Scientist: What is the target, and where is its site?

Colleague: It is a DUF4783 domain-containing protein from Bacteroidota, possibly just one domain of it. The site lies on its beta strands.

Scientist: The target sequence is MDFMKHWILSICFIIAGFANANAQTETDMVVRALKTANPDLITTYLDDYVDMKLLDKDEVKNMSKNQAAMALKLFYSDNNIKGFEKVSDGGKGNLVYILGKLTTSGKSYSITVQLKQKNGTLYIITMRIS

The starting binder, a nanobody, is QVQLQESGGGLVQAGGSLRLSCAASGSISSDYIMTWYRQAPGKQREWVATMLPDGTLFYASSVEGRFTLSRDNAKNTVYLQMNSLKPEDTAVYYCNLFQDVDSYWGQGTQVTVSS

Structure prediction before any mutation:
């Protein structure tokens, strides 16, 4: 793939390219945070209210950031989460999803994170682990 | 195990429409994620569209407004309605089903858009 073509295309879509590049850069930051498997870092990306579904438990809508952070920290500790591998991501407008796997010793869970961009920063609004 | 069968590809003139289907069979969970990708000759595979289990839809910017995902849960089938097709949409289209930390791929269906 021609590197010069990629640069030229980016220039031709400056406004859309900046929005797309900014959203993808923010998405990559959240992916890197997920890869740390450090819930203290990951929870800094939570929005003020989050919908959360953990395994077979009923979904809890509109959890406060503090409640969601506590639930996620307990989940990571209780399940000994060690890593994250991204499967796919995508976006439309200010909404983004990240799909991946959480790894433990010998077991994996799938995780889907939906995020909303607010003033150039992505915030987690939905988290589903199954 | 899961098997996927794409269908609905073919030759169409620019500006025309096609509807692709991805039918899933086997042990299908209620929480699967269906994604369409496409690959043109000599290019890397490109993400096209994703449907999350809650019904939330995502589209690549190159197809947004022209392509529409829908699902028939009774048939475990996802559809990609492709309108206003352009020669740039010419590719083999693949569906991917993700469930229980595993990805399953169909064999692909050819879409050719003539000018």
């Amino acid at each position: 793939m021609d590197f010069m073509k990629h640069w030229i295309l980016s220039i031709c879509f400056i406004i859309a390219g900046f929005a797309n590049a900014n959203a993808q850069t923010e998405t990559d930051m959240v992916v890197r945070a997920l890869k740390t498997a450090n819930p203290d870092l990951i929870t800094t990306y939570l929005d003020d209210y989050v919908d959360m579904k953990l395994l077979d438990k009923d979904e809890v809508k509109n959890m406060s950031k503090n409640q969601a952070a506590m639930a996620l920290k307990l989940f990571y500790s209780d399940n000994n989460i060690k890593g994250f591998e991204k499967v796919s991501d995508g976006g439309k407008g200010n909404l983004v999803y990240i799909l991946g796997k959480l790894t433990t010793s010998g077991k994996s869970y799938s995780i889907t994170v939906q995020l909303k961009q607010k003033n150039g920063t992505l915030y987690i609004i939905t988290m589903r682990i199954s | 195990q899961v098997q996927l069968q794409e269908s609905g590809g073919g030759l169409v003139q620019a500006g025309g429409s096609l509807r692709l289907s991805c039918a899933a069979s086997g042990s299908i969970s209620s929480d699967y994620i269906m994604t369409w990708y496409r690959q043109a000759p000599g290019k890397q595979r490109e993400w096209v569209a994703t449907m999350l289990p809650d019904g939330t839809l995502f589209y690549a910017s190159s197809v947004e407004g022209r392509f529409t995902l829908s699902r028939d849960n009774a048939k475990n089938t996802v559809y990609l309605q492709m309108n206003s097709l352009k020669p740039e949409d010419t590719a083999v289209y693949y569906c991917n089903l993700f469930q229980d930390v595993d990805s399953y791929w169909g064999q692909g269906t050819q879409v050719t858009v003539s000018s």

Colleague: Numbering runs sequentially along each chain, not by an antibody scheme. All structures and outcomes here are computed, with none measured experimentally.

Scientist: Should I expect histidine in place of the binder's Leu52, threonine in place of Leu57 and isoleucine in place of Val101 to change binding?

Colleague: Yes, predicted binding is much worse. In CDR2, Leu52 rests against the target's Tyr97, Thr112 and Gln114, and the backbone of Leu57 hydrogen-bonds to Lys92. In CDR3, Val101 contacts the target's Lys101, Ser108, Tyr109 and Ser110. The variant has no reliable placement, and no single substitution can be blamed.

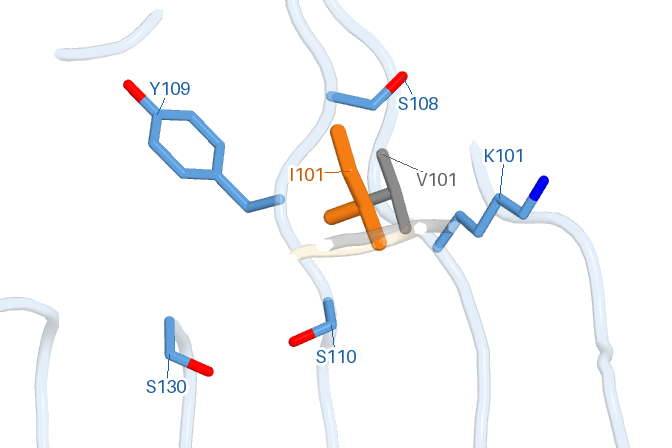
Isoleucine in place of Val101, overlaid on the earlier pose near target Lys101 and Ser108 to Ser110, with the old side chain gray, the new orange and target residues blue. Dashes in these pictures mark polar contacts in a single prediction; the text follows the consensus of the predictions, so the two can differ.

Scientist: Does binding survive valine in place of Thr50, valine in place of Phe98 and alanine in place of Ser103?

Colleague: No, it is predicted to weaken sharply. Thr50 hydrogen-bonds to the target's Tyr97, Phe98 covers its Val87, Leu99, Lys101 and Ser110, and Ser103 only grazes Val87. Losing a hydroxyl or an aromatic ring could each matter, but the variant's pose is too uncertain to say.

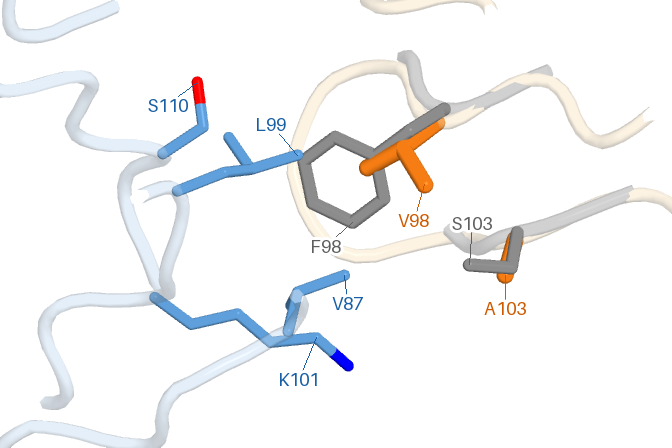
Valine in place of Phe98 and alanine in place of Ser103, overlaid on the earlier pose near target Val87, Leu99 and Lys101.

Scientist: Characterise the effect of glutamate in place of Asp31, lysine in place of Tyr32 and glutamate in place of Leu57.

Colleague: Favourable: predicted binding improves, and this becomes the running best. In CDR1, Asp31 hardly reaches the target's Arg128, whereas the longer Glu31 forms a salt bridge with it. Position 32 has no lasting contact either way, and position 57 keeps its backbone bond. At the target's Ser110, Val101 gains a backbone hydrogen bond and Phe98 loses contact. The salt bridge is a plausible cause, though this round cannot isolate it.

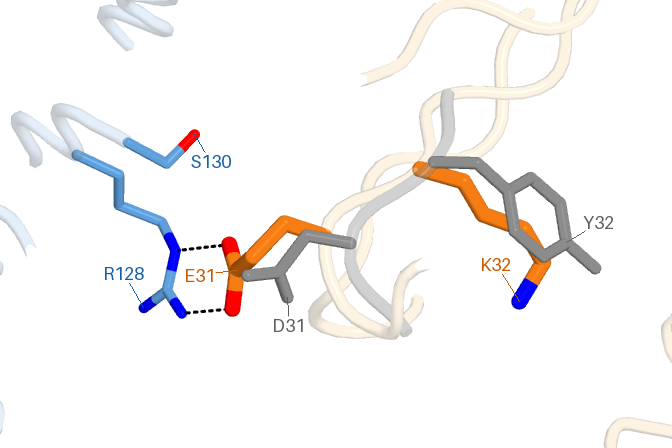
Glutamate in place of Asp31 and lysine in place of Tyr32, with target Arg128 and Ser130.

Scientist: Which direction does binding move with glycine in place of Val101?

Colleague: Upward in the prediction, giving a new running best. Glycine gives up valine's packing and its bond to the target's Lys101, keeping the backbone bond to Ser110. Meanwhile Phe98 gains contact with the target's Gly100 and Ser110, and Glu31 with Ser130. Removing the side chain may let the loop settle better.

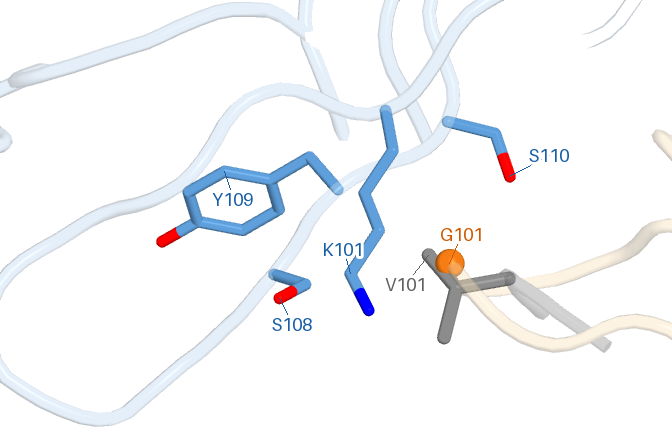
Glycine in place of Val101, with target Lys101 and Ser108 to Ser110.

Scientist: Does affinity improve with isoleucine in place of Leu52, leucine in place of Glu57 and arginine in place of Phe58?

Colleague: No, predicted affinity drops steeply, with no dependable pose. In the running best, Phe58 lies across the target's Gly91, Lys92, Leu95, Val96 and Tyr97, while Glu57 just brushes Lys92. Arginine would bring charge to a largely nonpolar patch, and isoleucine changes the shape against Tyr97, but their effects cannot be separated.

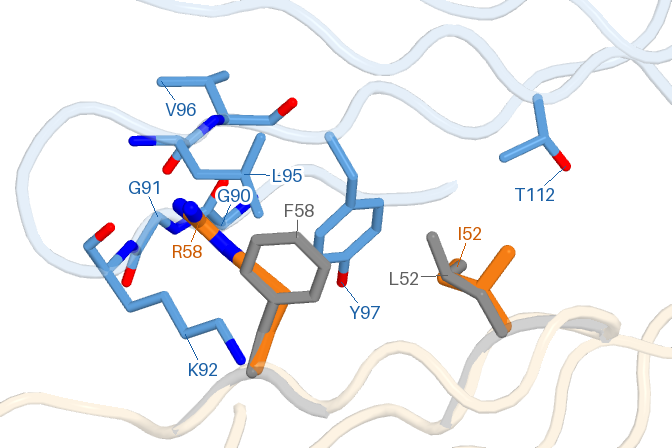
Arginine in place of Phe58 and isoleucine in place of Leu52, overlaid on the earlier pose near target Leu95, Tyr97 and Thr112.

Scientist: Does aspartate in place of Glu31 do anything to binding?

Colleague: Yes, it weakens it in the model. Both acids bridge to the target's Arg128 and touch Ser130, so the contacts alone don't explain it. Glutamate's extra carbon may allow a more comfortable reach.

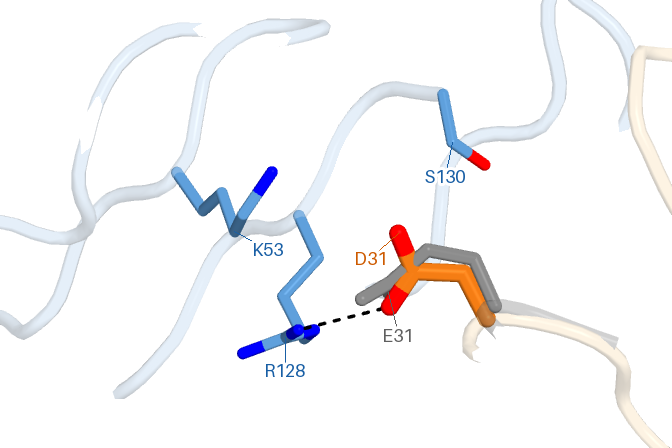
Aspartate in place of Glu31, with target Lys53, Arg128 and Ser130.

Scientist: Should I expect tyrosine in place of Leu52 to leave binding intact, or change it?

Colleague: Expect a large change for the worse. Leucine fits against the target's Tyr97, Thr112 and Gln114, while the variant cannot be placed with confidence. A rigid ring is probably the wrong size and shape there.

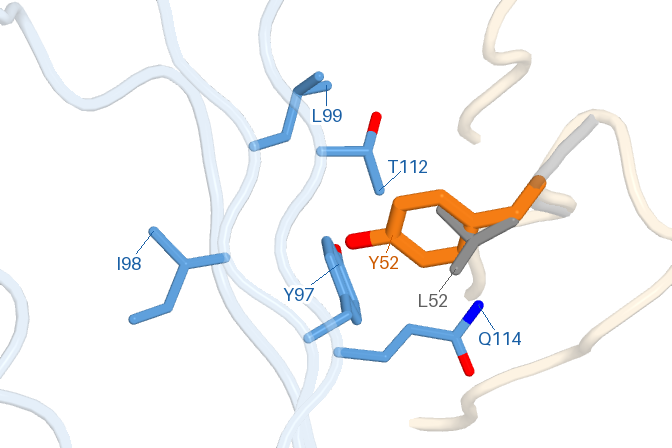
Tyrosine in place of Leu52, overlaid on the earlier pose near target Tyr97, Thr112 and Gln114.

Scientist: Does binding survive glutamate in place of Asp100?

Colleague: Yes, predicted binding is about the same, and the running best keeps aspartate. Either residue bonds to the target's Ser110 through the backbone, which presumably makes side-chain length unimportant.

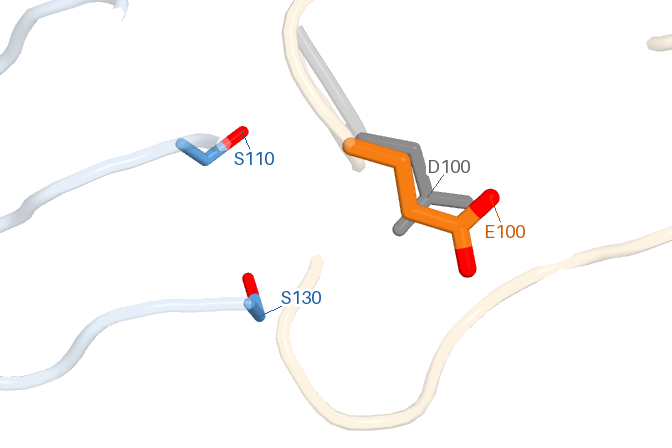
Glutamate in place of Asp100, with target Ser110 and Ser130.

Scientist: How would you characterise tyrosine in place of Phe98?

Colleague: Strongly unfavourable: predicted binding suffers badly. The ring still meets the target's Val87, Leu99, Gly100 and Ser110, and gains a hydrogen bond to the Gly100 backbone, but loses Lys101. That bond may not repay the cost of fitting a hydroxyl into a partly greasy spot.

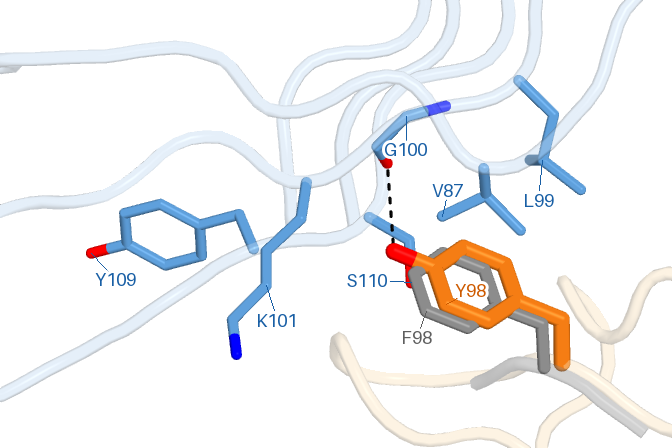
Tyrosine in place of Phe98, with target Val87, Leu99, Gly100, Lys101 and Ser110.

Scientist: Which way does binding move with serine in place of Leu52?

Colleague: Far downward in the model, and no trustworthy pose remains. Small, polar serine probably cannot fill the space leucine occupies beside the target's Tyr97, Thr112 and Gln114. Given the tyrosine result, the position seems to need a medium-sized nonpolar group.

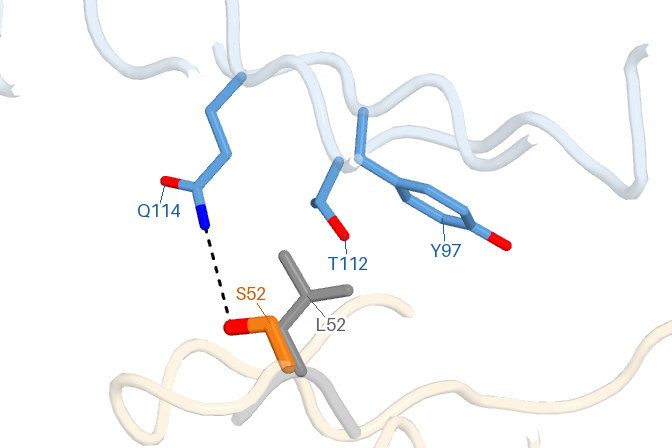
Serine in place of Leu52, with target Tyr97, Thr112 and Gln114.

Scientist: Does leucine in place of Phe58 improve affinity?

Colleague: No, predicted affinity falls greatly, and the binder's placement becomes uncertain. Leucine is hydrophobic too, but likely cannot match the flat ring's coverage of the target's Gly91, Lys92 and Leu95 to Tyr97.

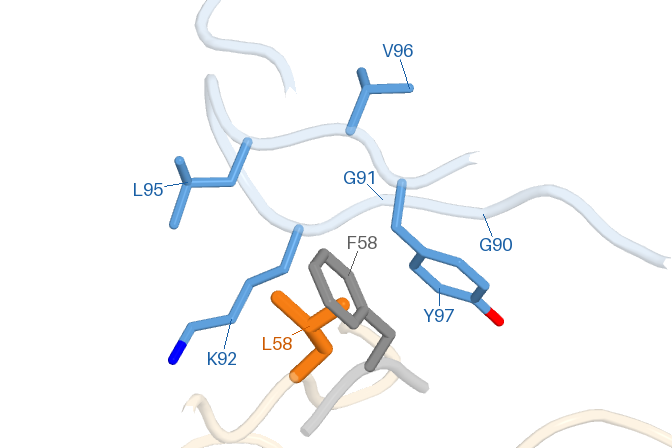
Leucine in place of Phe58, with target Gly91, Lys92 and Leu95 to Tyr97.

Scientist: Do arginine in place of Glu31, valine in place of Thr50 and serine in place of Leu52 affect binding at all?

Colleague: Yes, they weaken it severely in the prediction, leaving no credible pose. Arginine would put like charge near the target's Arg128, and valine cannot make threonine's bond to Tyr97. But serine at 52 is very damaging alone, so this round says little about the other two.

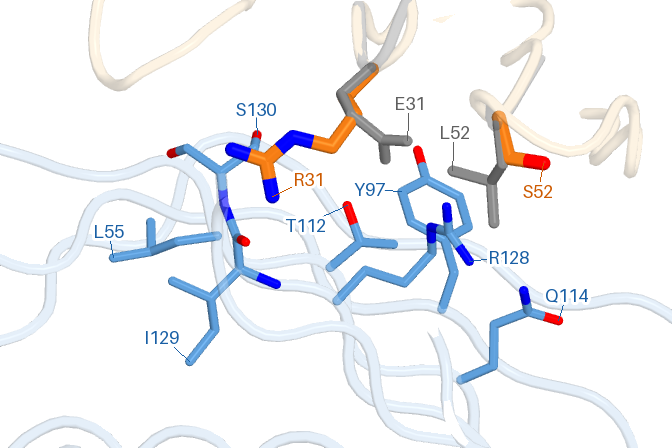
Arginine in place of Glu31 and serine in place of Leu52, overlaid on the earlier pose near target Tyr97, Gln114 and Arg128.

Scientist: Should I expect glutamate in place of the binder's Gly101 to change binding?

Colleague: Yes, it is predicted to be far worse. Glycine bonds to the target's Ser110 through the backbone, whereas the variant has no convincing pose. Although the target's Lys101 is nearby, a long acidic side chain may crowd the loop.

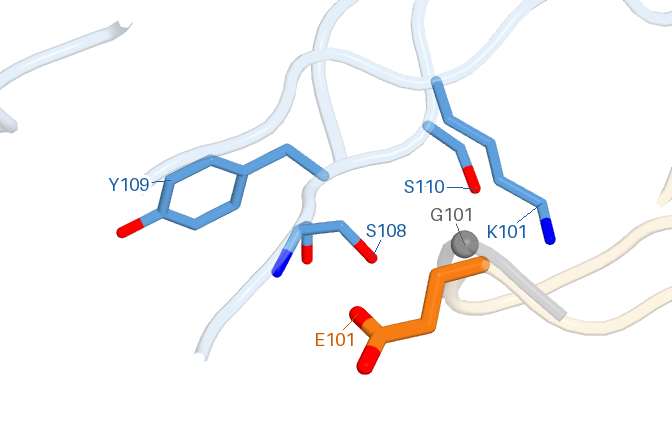
Glutamate in place of Gly101, with target Lys101 and Ser108 to Ser110.

Scientist: Does binding survive valine in place of Ile33?

Colleague: Yes, and it is predicted to improve, so valine joins the running best. Both side chains lean on the target's Leu99, leaving the gain unexplained by contacts. One carbon fewer may simply fit better.

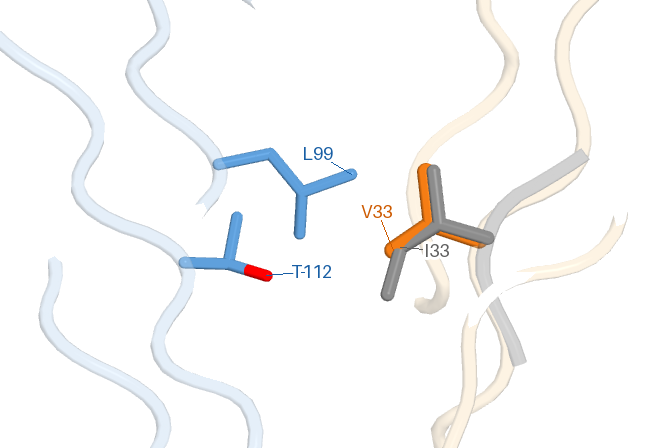
Valine in place of Ile33, with target Leu99 and Thr112.

Scientist: Characterise the effect of aspartate in place of the binder's Gly101.

Colleague: Very unfavourable, according to the prediction. Aspartate keeps the Ser110 bond, adds a backbone bond to the target's Lys101 and touches Lys101 and Ser108, but Phe98 loses contact with the target's Gly100. As with valine, a side chain here seems to cost Phe98 some of its fit.

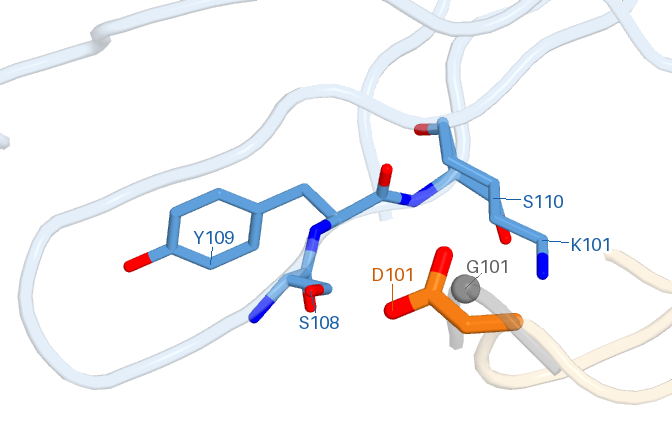
Aspartate in place of Gly101, with target Lys101 and Ser108 to Ser110.

Scientist: Which design is best overall?

Colleague: The one carrying Glu31, Lys32, Val33, Glu57 and Gly101. It is predicted to bind far better than the start, with a confidently modelled interface. Its sequence is QVQLQESGGGLVQAGGSLRLSCAASGSISSEKVMTWYRQAPGKQREWVATMLPDGTEFYASSVEGRFTLSRDNAKNTVYLQMNSLKPEDTAVYYCNLFQDGDSYWGQGTQVTVSS

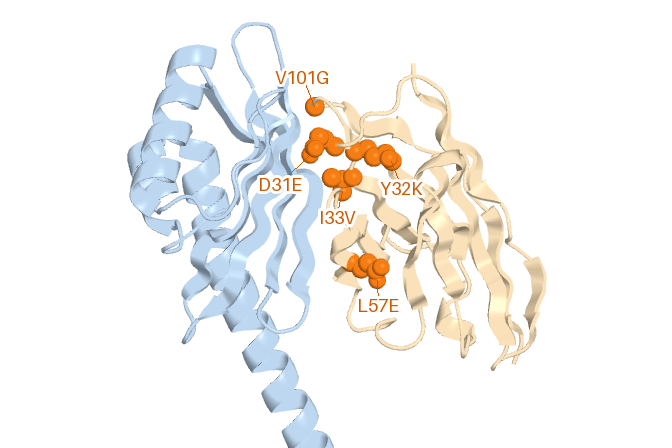
The final complex, with the target pale blue, the binder pale orange and side chains that differ from the start as orange spheres.

Scientist: What does this target want from a binder?

Colleague: The predictions favour shape-matched nonpolar side chains on its strands: phenylalanine at binder positions 58 and 98, leucine at 52 and valine at 33. The binder's Trp47 and Thr50 pack against and hydrogen-bond to the target's Tyr97, and Asp54 bonds to its Gln114, though none of these is varied alone. Binder position 31 does best with glutamate reaching Arg128, and 101 with glycine, while 100 accepts either acid. The predictions argue against tyrosine or serine at 52, leucine at 58, an added hydroxyl at 98 and acids at 101, even where a substitution makes new contacts.